# A Nanobody on an SmpA/OmlA Family Protein: A Case Study in Molecular Recognition

The target is an SmpA/OmlA family protein from the bacterium Algoriphagus, and the sequence shown may be only one domain of it. Members of this family are known for their part in assembling outer membrane proteins.

Target sequence: MKIRYIVLILVILGVGWFQYDQYQPNRNRENAEKVRLGMTSKEVLHFMGQPDKKSNLFASRVDADTTYQYRAPFASSDGIYISFDKQGRVIHIANE

The binder is a nanobody, a single antibody domain that meets its target mainly through three loops, CDR1, CDR2 and CDR3.

Starting design: EVQLVESGGGVVQPGGSLRLSCAASGSISSDNTMAWYRQAPGKQRELVALIDSKGVSFSADSVKGRFTISRVNAKDTVYLQMNSLRPEDTALYYCYMLQFINKLFLGYWGQGTLVTVSS

Co-folded model of the target and the binder:
């Protein structure tokens, strides 16, 4: 088998893998446009699905309870962040 | 460091109106949410209204149609126009700011302004 066919196959597999890898981040961006201030965590999970990370805000001056982090598309922001208060309401959306 | 100063609280009769103000000063990022929370005696603090830096807002069902949140970004000031006030609106009203800087959420509370609705 000629070396050029091996290289072509590897390029096709690489492109296919990249498209597969970017499917969910692209969905996350689109779904984040549906998230609004004041939504409950149940509503956010309905639109976004399970987050890649859940974290509590560390600073003692913060009344936010939980932050959901979602993967963002390649060459965009480092992530999509949705923050909730202690009553479980969306108080901030960082979708850059 | 951000400081929040509330004003505009007072005593009003049922059906009356008040306008609360909250001025923010300090190191304020352009990506922030400002909010009003309230706490009545013996109750948990509850969300009243939110507004982001783009002017998109949300109000709790208990105050929808009566209270309007707004902001003036050039002054870093948020307002709560409270109309058709009821005795159940009696509470200590707190200003809150949540800002997102370098992937960190930083939150700040005001000291509160008292609103009393009584005949």
């Amino acid at each position: 088998m000629k070396i050029r066919y091996i290289v072509l196959i590897l390029v096709i597999l690489g492109v296919g893998w990249f498209q597969y890898d970017q499917y969910q981040p692209n969905r996350n961006r689109e779904n984040a446009e549906k998230v609004r201030l004041g939504m409950t965590s149940k509503e956010v999970l309905h639109f976004m699905g399970q987050p890649d990370k859940k974290s509590n805000l560390f600073a003692s001056r913060v009344d936010a309870d939980t932050t959901y982090q979602y993967r963002a598309p390649f060459a965009s922001s480092d992530g999509i962040y949705i923050s909730f208060d202690k009553q479980g309401r969306v108080i901030h959306i960082a979708n850059e | 460091e951000v400081q929040l100063v509330e004003s505009g609280g007072g005593v009003v009769q049922p059906g009356g109106s008040l306008r609360l103000s909250c001025a923010a000063s300090g190191s304020i990022s352009s990506d922030n949410t400002m909010a009003w929370y309230r706490q009545a005696p013996g109750k948990q603090r509850e969300l009243v209204a939110l507004i982001d830096s783009k002017g998109v807002s949300f109000s709790a069902d208990s105050v929808k149609g009566r209270f309007t949140i707004s902001r003036v970004n050039a002054k870093d000031t948020v307002y709560l126009q409270m109309n058709s006030l009821r005795p159940e609106d009696t509470a200590l009203y707190y200003c809150y700011m949540l800002q997102f800087i370098n992937k960190l959420f930083l939150g700040y509370w005001g000291q509160g302004t008292l609103v009393t609705v009584s005949s």

Both the structures and the outcomes described here are computed predictions; nothing has been measured. Residues are numbered sequentially along each chain as shown, not by an antibody scheme.

The site on the target combines strands, which supply Thr67, Tyr81, Ser83, Asp85, Arg89, Ile91, His92 and Ala94, with loops that supply Leu37, Gly38, Leu57, Asp63, Asp78 and Gln87. It is largely greasy and aromatic, with polar and charged groups around and among the apolar ones. In the starting model, the binder's Phe58 and Leu50 in CDR2 cover the target's Leu37, while Phe100 and Phe105 in CDR3 lie against its Tyr81. The binder's Asp31 and Thr33 in CDR1 hydrogen-bond to the target's His92.

Each design below is compared with the working design, the best one so far.

## Leucine in place of Asp31 and leucine in place of Tyr96

The first design carries one mutation in CDR1 and one in CDR3. The modelled interface deteriorates, and the starting design remains the working design. There, the binder's Asp31 hydrogen-bonds to the target's His92, and Tyr96 makes only slight contact with the target's Val62, Ala64 and Ile91. Neither leucine is placed reliably by the model. Leucine's side chain cannot hydrogen-bond, which may be part of the cost at position 31, but the two mutations are not separated.

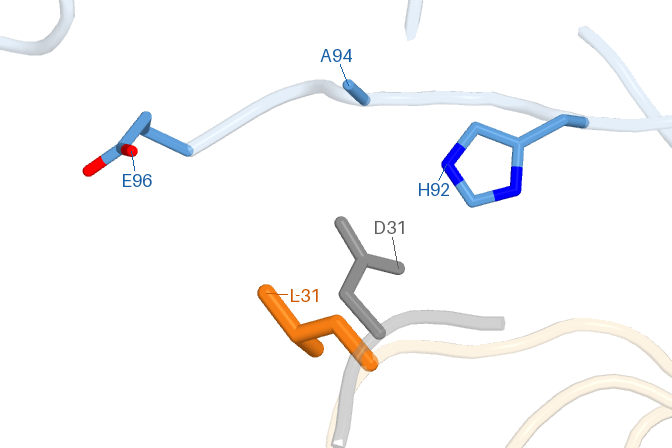
Leucine (orange) in place of the binder's Asp31 (gray), with the target's His92, Ala94 and Glu96 in blue. These views use one predicted model apiece and draw its polar contacts as dashes; the text follows the consensus of the predictions, so the two can differ.

## Isoleucine in place of Phe100 and lysine in place of Phe105

Both mutations fall in CDR3. The modelled interface deteriorates sharply, so the working design is unchanged. Before the mutations, the binder's Phe100 packs against the target's Tyr81 and Ala94, and Phe105 reaches Leu57, Thr67, Tyr81, Ser83 and His92. Afterward, neither new side chain has a position that can be trusted. A likely factor is the charge that lysine brings to a largely apolar contact, though the share owed to isoleucine is unknown.

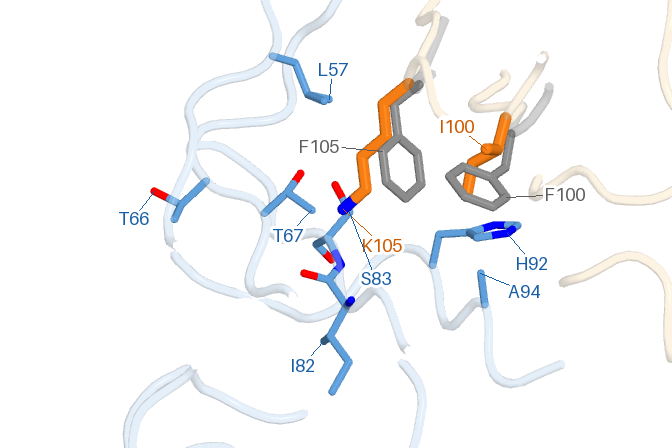
Lysine in place of the binder's Phe105 and isoleucine in place of Phe100, laid onto the earlier design's pose near the target's Leu57, Thr67, Ser83, His92 and Ala94.

## Proline in place of Leu50 and serine in place of Phe105

This design alters CDR2 and CDR3 together. The modelled interface deteriorates, and the mutations are not kept. In the working design, the binder's Leu50 sits on the target's Leu37 and Ile91, while Phe105 covers its broad patch around Leu57 and Tyr81. The model cannot settle either replacement. Serine is much smaller than phenylalanine and probably leaves much of that patch uncovered; proline's contribution cannot be told apart.

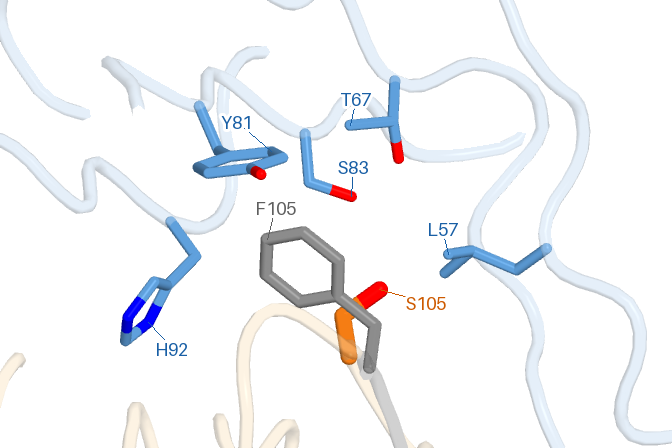
Serine in place of the binder's Phe105, laid onto the earlier design's pose beside the target's Leu57, Thr67, Tyr81, Ser83 and His92.

## Glycine in place of Phe100 and tyrosine in place of Phe105

Here one CDR3 aromatic is removed and another is exchanged for a close relative. The modelled interface deteriorates, leaving the working design as it was. The binder's Phe100 had packed on the target's Tyr81 and Ala94, and Phe105 on five target residues. Confidence in both new positions is too low to read contacts from them. Glycine has no side chain with which to fill the place of Phe100, a plausible reason for the loss, but this pair alone does not show what tyrosine does.

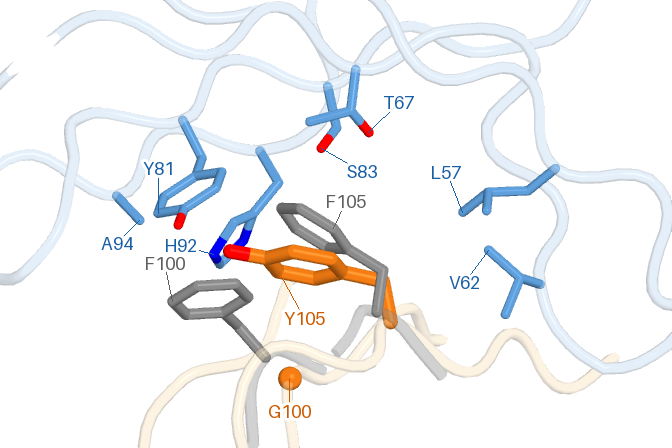
Tyrosine in place of the binder's Phe105 and glycine in place of Phe100, near the target's Leu57, Tyr81, Ser83, His92 and Ala94.

## Isoleucine in place of Thr33 and valine in place of Phe58

One mutation is in CDR1 and the other in CDR2. The modelled interface deteriorates sharply, and the working design stands. The binder's Thr33 had hydrogen-bonded to the backbone of the target's Ile91 and to His92, while Phe58 had packed on Leu37, Gly38 and Arg89. The model offers no dependable placement for either new residue. Isoleucine's side chain cannot make hydrogen bonds and valine has no ring, so both changes may contribute.

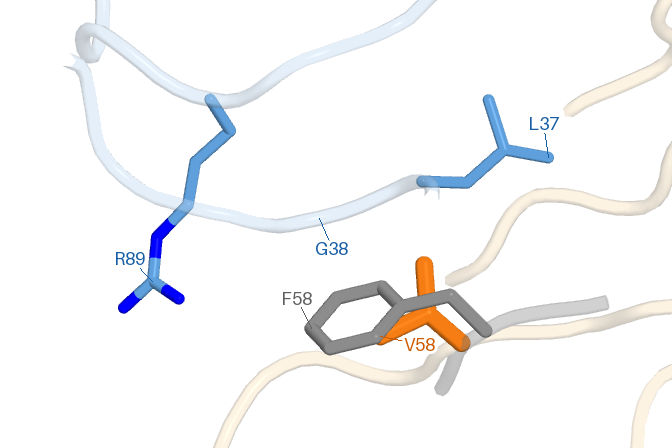
Valine in place of the binder's Phe58, with the target's Leu37, Gly38 and Arg89.

## Leucine in place of Phe100

This single mutation tests the CDR3 position by itself. The modelled interface deteriorates, and Phe100 is retained. The phenylalanine packs against the target's Tyr81 and Ala94; the leucine cannot be positioned with confidence. Leucine is still greasy but has no aromatic ring, which suggests that the ring matters beside the target's tyrosine.

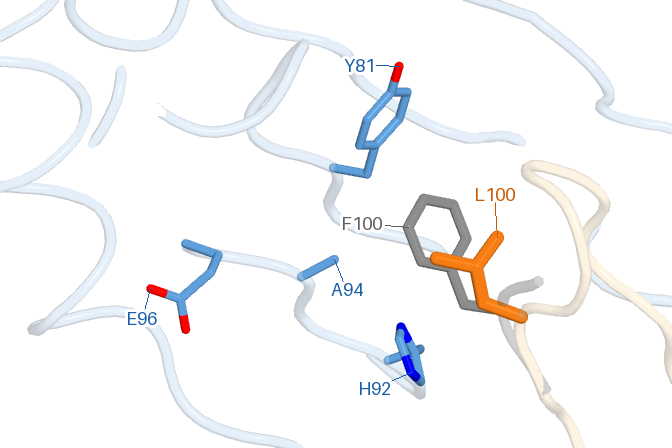
Leucine in place of the binder's Phe100, with the target's Tyr81, His92, Ala94 and Glu96.

## Tyrosine in place of Phe58

In CDR2, this mutation keeps the ring and adds a hydroxyl group. The modelled interface improves, and the mutation enters the working design. The binder's Phe58 had packed on the target's Leu37, Gly38 and Arg89; Tyr58 keeps the first two contacts and gives up the third. No new hydrogen bond appears, so the contacts do not explain the gain.

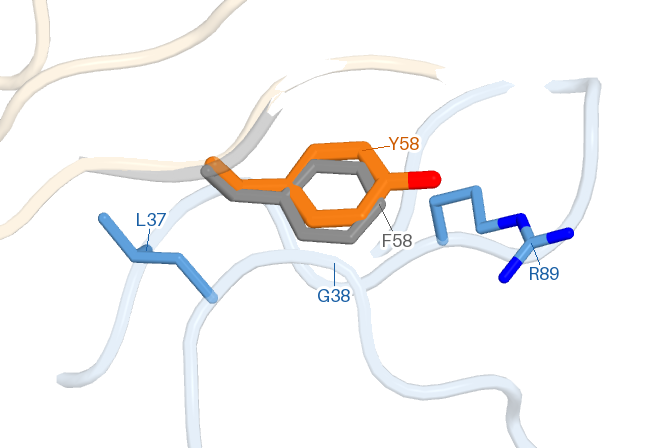
Tyrosine in place of the binder's Phe58, with the target's Leu37, Gly38 and Arg89.

## Leucine in place of Tyr58

The same CDR2 position now receives an aliphatic side chain. The modelled interface deteriorates sharply, and Tyr58 stays. The tyrosine had rested on the target's Leu37 and Gly38, whereas the leucine has no trustworthy position. Leucine is greasy enough for this neighborhood, so the missing aromatic ring is the likelier problem.

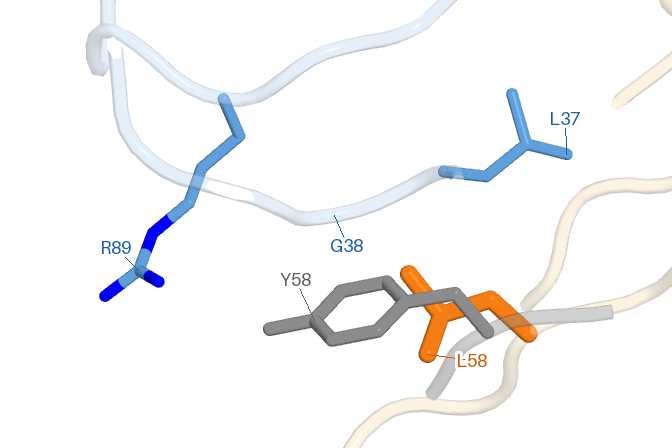
Leucine in place of the binder's Tyr58, with the target's Leu37, Gly38 and Arg89.

## Glutamine in place of Asn32 and threonine in place of Gly107

These mutations lie in CDR1 and CDR3. The modelled interface deteriorates sharply, and neither is carried forward. The binder's Asn32 had only grazed the target's His92, while the backbone of Gly107 had hydrogen-bonded to the target's Ser60. Both replacements are left without a clear pose. Threonine adds a side chain where glycine has none, which might disturb that close backbone contact, but the effects of the two mutations remain entangled.

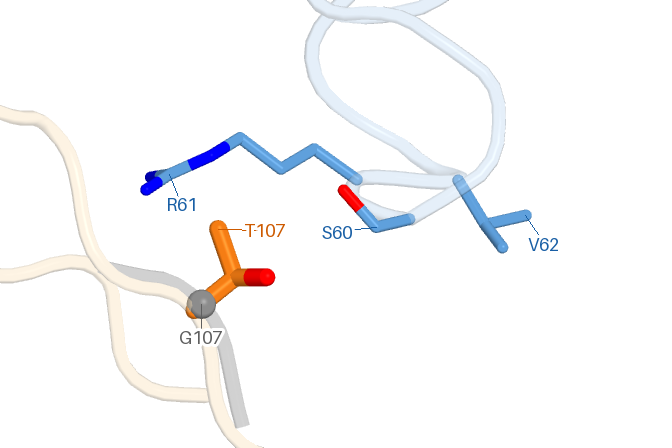
Threonine in place of the binder's Gly107, with the target's Ser60, Arg61 and Val62.

## Asparagine in place of Thr33 and isoleucine in place of Leu50

CDR1 and CDR2 change together. The modelled interface improves, and both mutations join the working design. The binder's Asn33 keeps the hydrogen bond to the backbone of the target's Ile91 but loses the one to His92, while Ile50 packs on Leu37 and Ile91 just as Leu50 did. Elsewhere, the binder's Phe100 gains contact with the target's His92, Phe105 loses Tyr81, and the backbone of Arg45 loses its hydrogen bond to Gln87. This mixed balance does not explain the gain, and neither mutation can claim it alone.

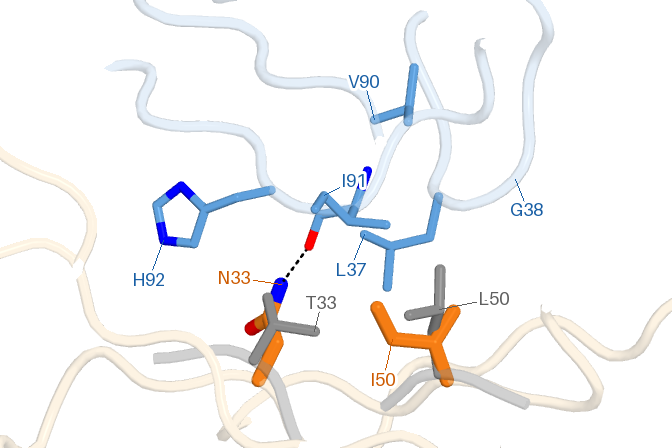
Isoleucine in place of the binder's Leu50 and asparagine in place of Thr33, with the target's Leu37, Gly38, Ile91 and His92.

## Glutamine in place of Leu98

This CDR3 mutation exchanges a greasy side chain for a polar one. The modelled interface deteriorates sharply, and Leu98 is kept. In the working design, the binder's Leu98 packs on the target's Phe58, Ile91 and His92; the glutamine has no secure position there. A polar amide is probably a poor substitute for leucine against such apolar neighbors.

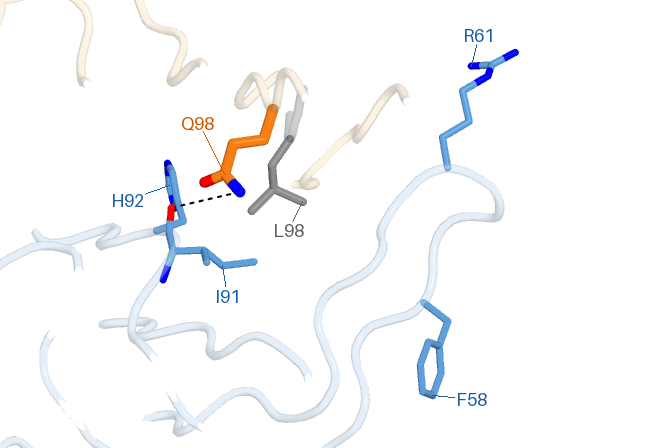
Glutamine in place of the binder's Leu98, with the target's Phe58, Arg61, Ile91 and His92.

## Methionine in place of Ile50 and methionine in place of Ile51

Two adjacent CDR2 residues become longer and more flexible. The modelled interface deteriorates, and both isoleucines remain. The binder's Met50 still packs on the target's Leu37 and Ile91, but Met51 loses the faint touch that Ile51 had on Leu37. The binder's Lys103 even gains a salt bridge with the target's Asp78. These contacts do not account for the decline.

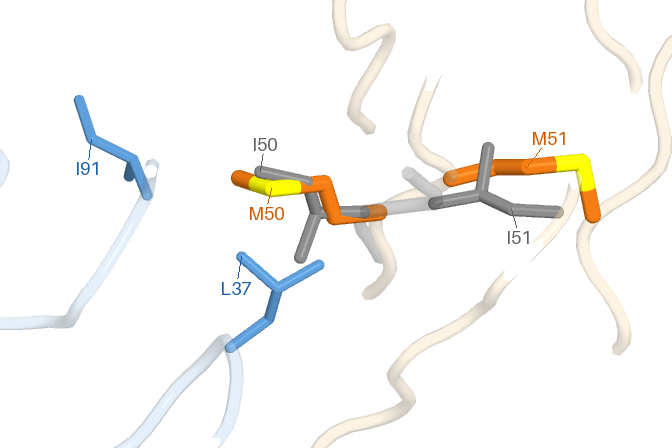
Methionine in place of the binder's Ile50 and Ile51, with the target's Leu37 and Ile91.

## Arginine in place of Lys103 and alanine in place of Leu106

Both mutations are in CDR3. The modelled interface holds about steady, and the working design is left as it is. The binder's Lys103 had packed on the target's Tyr81; Arg103 turns up instead against Asp78, with a salt bridge. Ala106 loses the marginal contact that Leu106 had with the target's Ala59. Arginine keeps the positive charge that suits Asp78, yet the added salt bridge brings no clear overall gain.

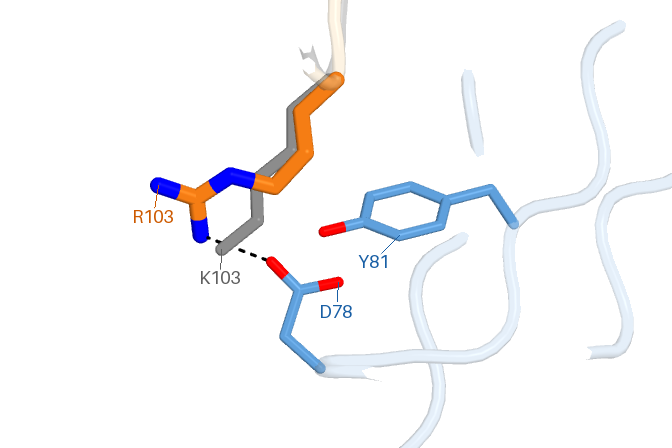
Arginine in place of the binder's Lys103, with the target's Asp78 and Tyr81.

## Glutamate in place of Ile50 and serine in place of Phe100

This design makes one position in CDR2 and one in CDR3 more polar. The modelled interface deteriorates sharply, and neither mutation is adopted. The binder's Ile50 had packed on the target's Leu37 and Ile91, and Phe100 on Tyr81, His92 and Ala94. Neither new side chain finds a convincing place. Glutamate's charge is ill matched to two greasy neighbors, and serine is small and has no ring; their separate costs are unknown.

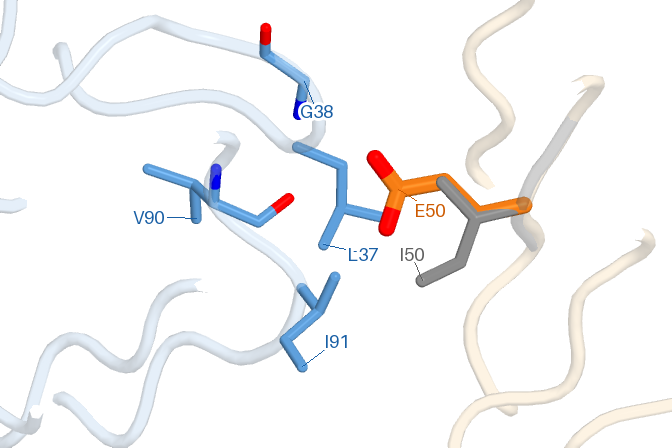
Glutamate in place of the binder's Ile50, laid onto the earlier design's pose beside the target's Leu37, Gly38, Val90 and Ile91.

## Lysine in place of Tyr58

A long, positively charged side chain now takes the CDR2 position. The modelled interface deteriorates sharply, so Tyr58 stays. The binder's Lys58 keeps its contact with the target's Leu37 but loses Gly38. Meanwhile, the binder's Leu47 gains packing on the target's Arg89, and Lys103 gains a salt bridge with Asp78. Those gains evidently do not compensate, perhaps because lysine lacks the aromatic ring.

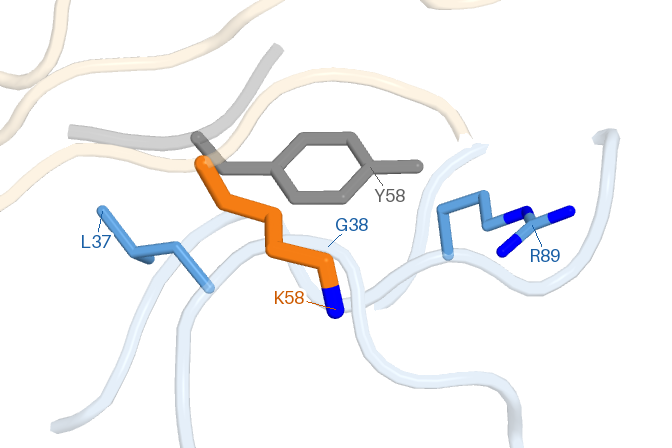
Lysine in place of the binder's Tyr58, with the target's Leu37, Gly38 and Arg89.

## Aspartate in place of Asn33

This CDR1 mutation barely alters the side chain's size but gives it a negative charge. The modelled interface deteriorates sharply, and Asn33 is retained. The asparagine hydrogen-bonds to the backbone of the target's Ile91, while the aspartate's position is too uncertain to interpret. With size nearly constant, the added charge is the most likely cause.

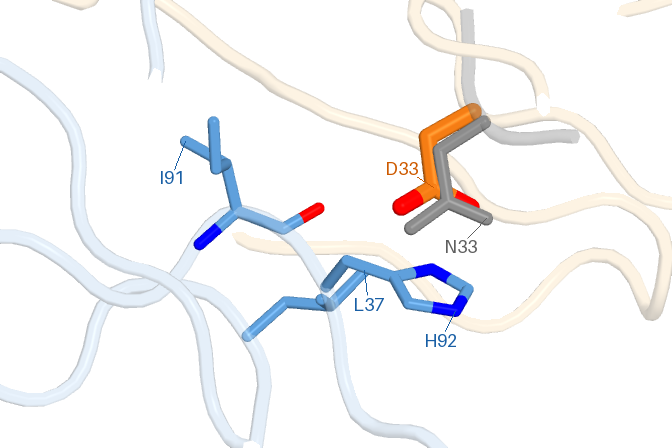
Aspartate in place of the binder's Asn33, with the target's Leu37, Ile91 and His92.

## Isoleucine in place of Leu106

This mutation swaps one aliphatic side chain for another of the same size in CDR3. The modelled interface is essentially unchanged, and Leu106 stays in the working design. Before and after, the binder's residue 106 only brushes the target's Ala59. So slight a contact probably leaves little to gain or lose.

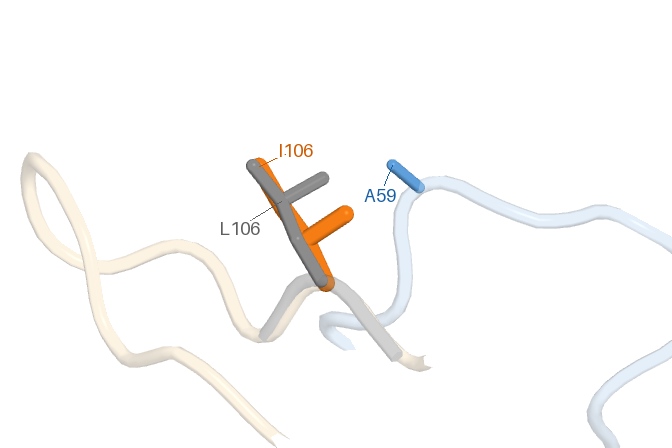
Isoleucine in place of the binder's Leu106, with the target's Ala59.

## Tyrosine in place of Phe105

This CDR3 mutation adds a hydroxyl group to the ring. The modelled interface improves, and Tyr105 joins the working design. It keeps the packing of the binder's Phe105 on the target's Leu57, Phe58, Ser83 and His92, and gains hydrogen bonds to Ser83 and His92. Its backbone, already bonded to that of the target's Leu57, now also bonds to that of Ala59. The hydroxyl probably helps by meeting polar groups that phenylalanine could not satisfy. The same mutation fared poorly alongside glycine at position 100, which hints that the glycine was the burden there, although the rest of the design has since changed.

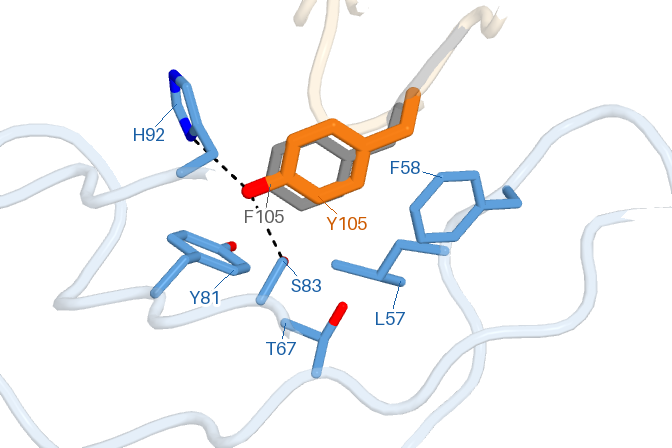
Tyrosine in place of the binder's Phe105, with the target's Leu57, Phe58, Thr67, Tyr81, Ser83 and His92.

## Aspartate in place of Tyr105

The CDR3 position now receives a small, charged side chain. The modelled interface deteriorates, and Tyr105 remains. The binder's Asp105 keeps a hydrogen bond to the target's Ser83 but loses the packing, the bond to His92 and the backbone pairing with Leu57 and Ala59. The binder's Leu98 also loses the target's Phe58, and Phe100 loses Tyr81, while Trp109 gains Asp63. Aspartate is probably too small and too polar to replace the ring.

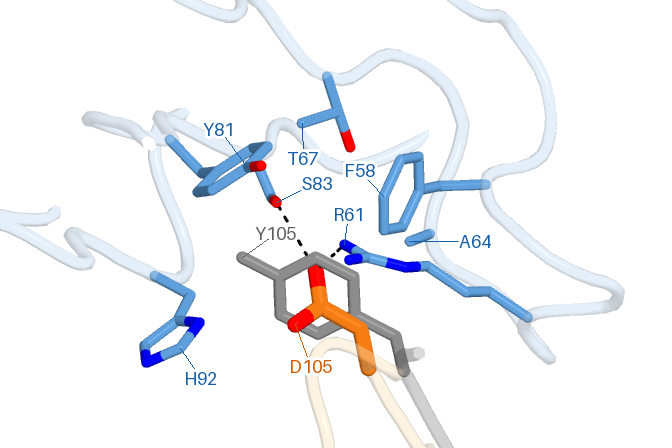
Aspartate in place of the binder's Tyr105, with the target's Phe58, Thr67, Tyr81, Ser83 and His92.

## The best design

The best design is therefore the one that carries Asn33, Ile50, Tyr58 and Tyr105. It is predicted to bind far better than the starting design, and its modelled interface earns moderate confidence.

Final design: EVQLVESGGGVVQPGGSLRLSCAASGSISSDNNMAWYRQAPGKQRELVAIIDSKGVSYSADSVKGRFTISRVNAKDTVYLQMNSLRPEDTALYYCYMLQFINKLYLGYWGQGTLVTVSS

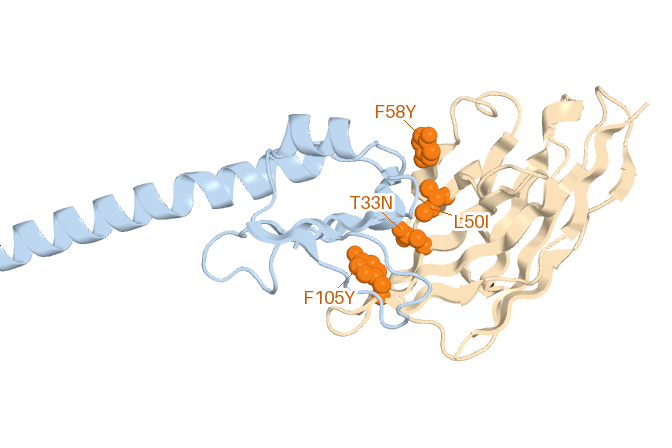
The whole final complex, with the target in pale blue, the binder in pale orange and the side chains that differ from the starting design as orange spheres.

## What this target wants from a binder

The predictions favor aromatic side chains at three positions of the binder. At 58, beside the target's Leu37 and Gly38, tyrosine does better than phenylalanine, while leucine and lysine each fail alone. At 105, the favored residue is again tyrosine, which combines a broad packing surface with hydrogen bonds to the target's Ser83 and His92; aspartate keeps only one of those bonds and does worse. At 100, phenylalanine suits the target's Tyr81, His92 and Ala94. Leucine alone is worse there, and isoleucine, glycine and serine appear only in losing pairs.

Greasy, aliphatic side chains are favored at 98 and 50. Leucine at 98 packs on the target's Phe58 and Ile91, and glutamine is a poor replacement. Isoleucine at 50 covers the target's Leu37 and Ile91, but its advantage over leucine is unproven because it arrived together with Asn33. Proline, methionine and glutamate at 50 were also tried only in pairs.

At 33, the predictions favor a neutral side chain that can hydrogen-bond to the backbone of the target's Ile91. Aspartate is strongly disfavored there, whereas the case against isoleucine rests on a pair. A positive charge at 103 suits the target's Asp78, but that salt bridge also appears in designs that lose, so it cannot carry the interface by itself. Position 106 looks tolerant.

Above all, the predictions advise against placing charge or small polar groups where the binder's rings and aliphatic side chains cover the target's apolar patch. They also caution against judging a design by its list of contacts, since some gains and losses here have no visible explanation in them.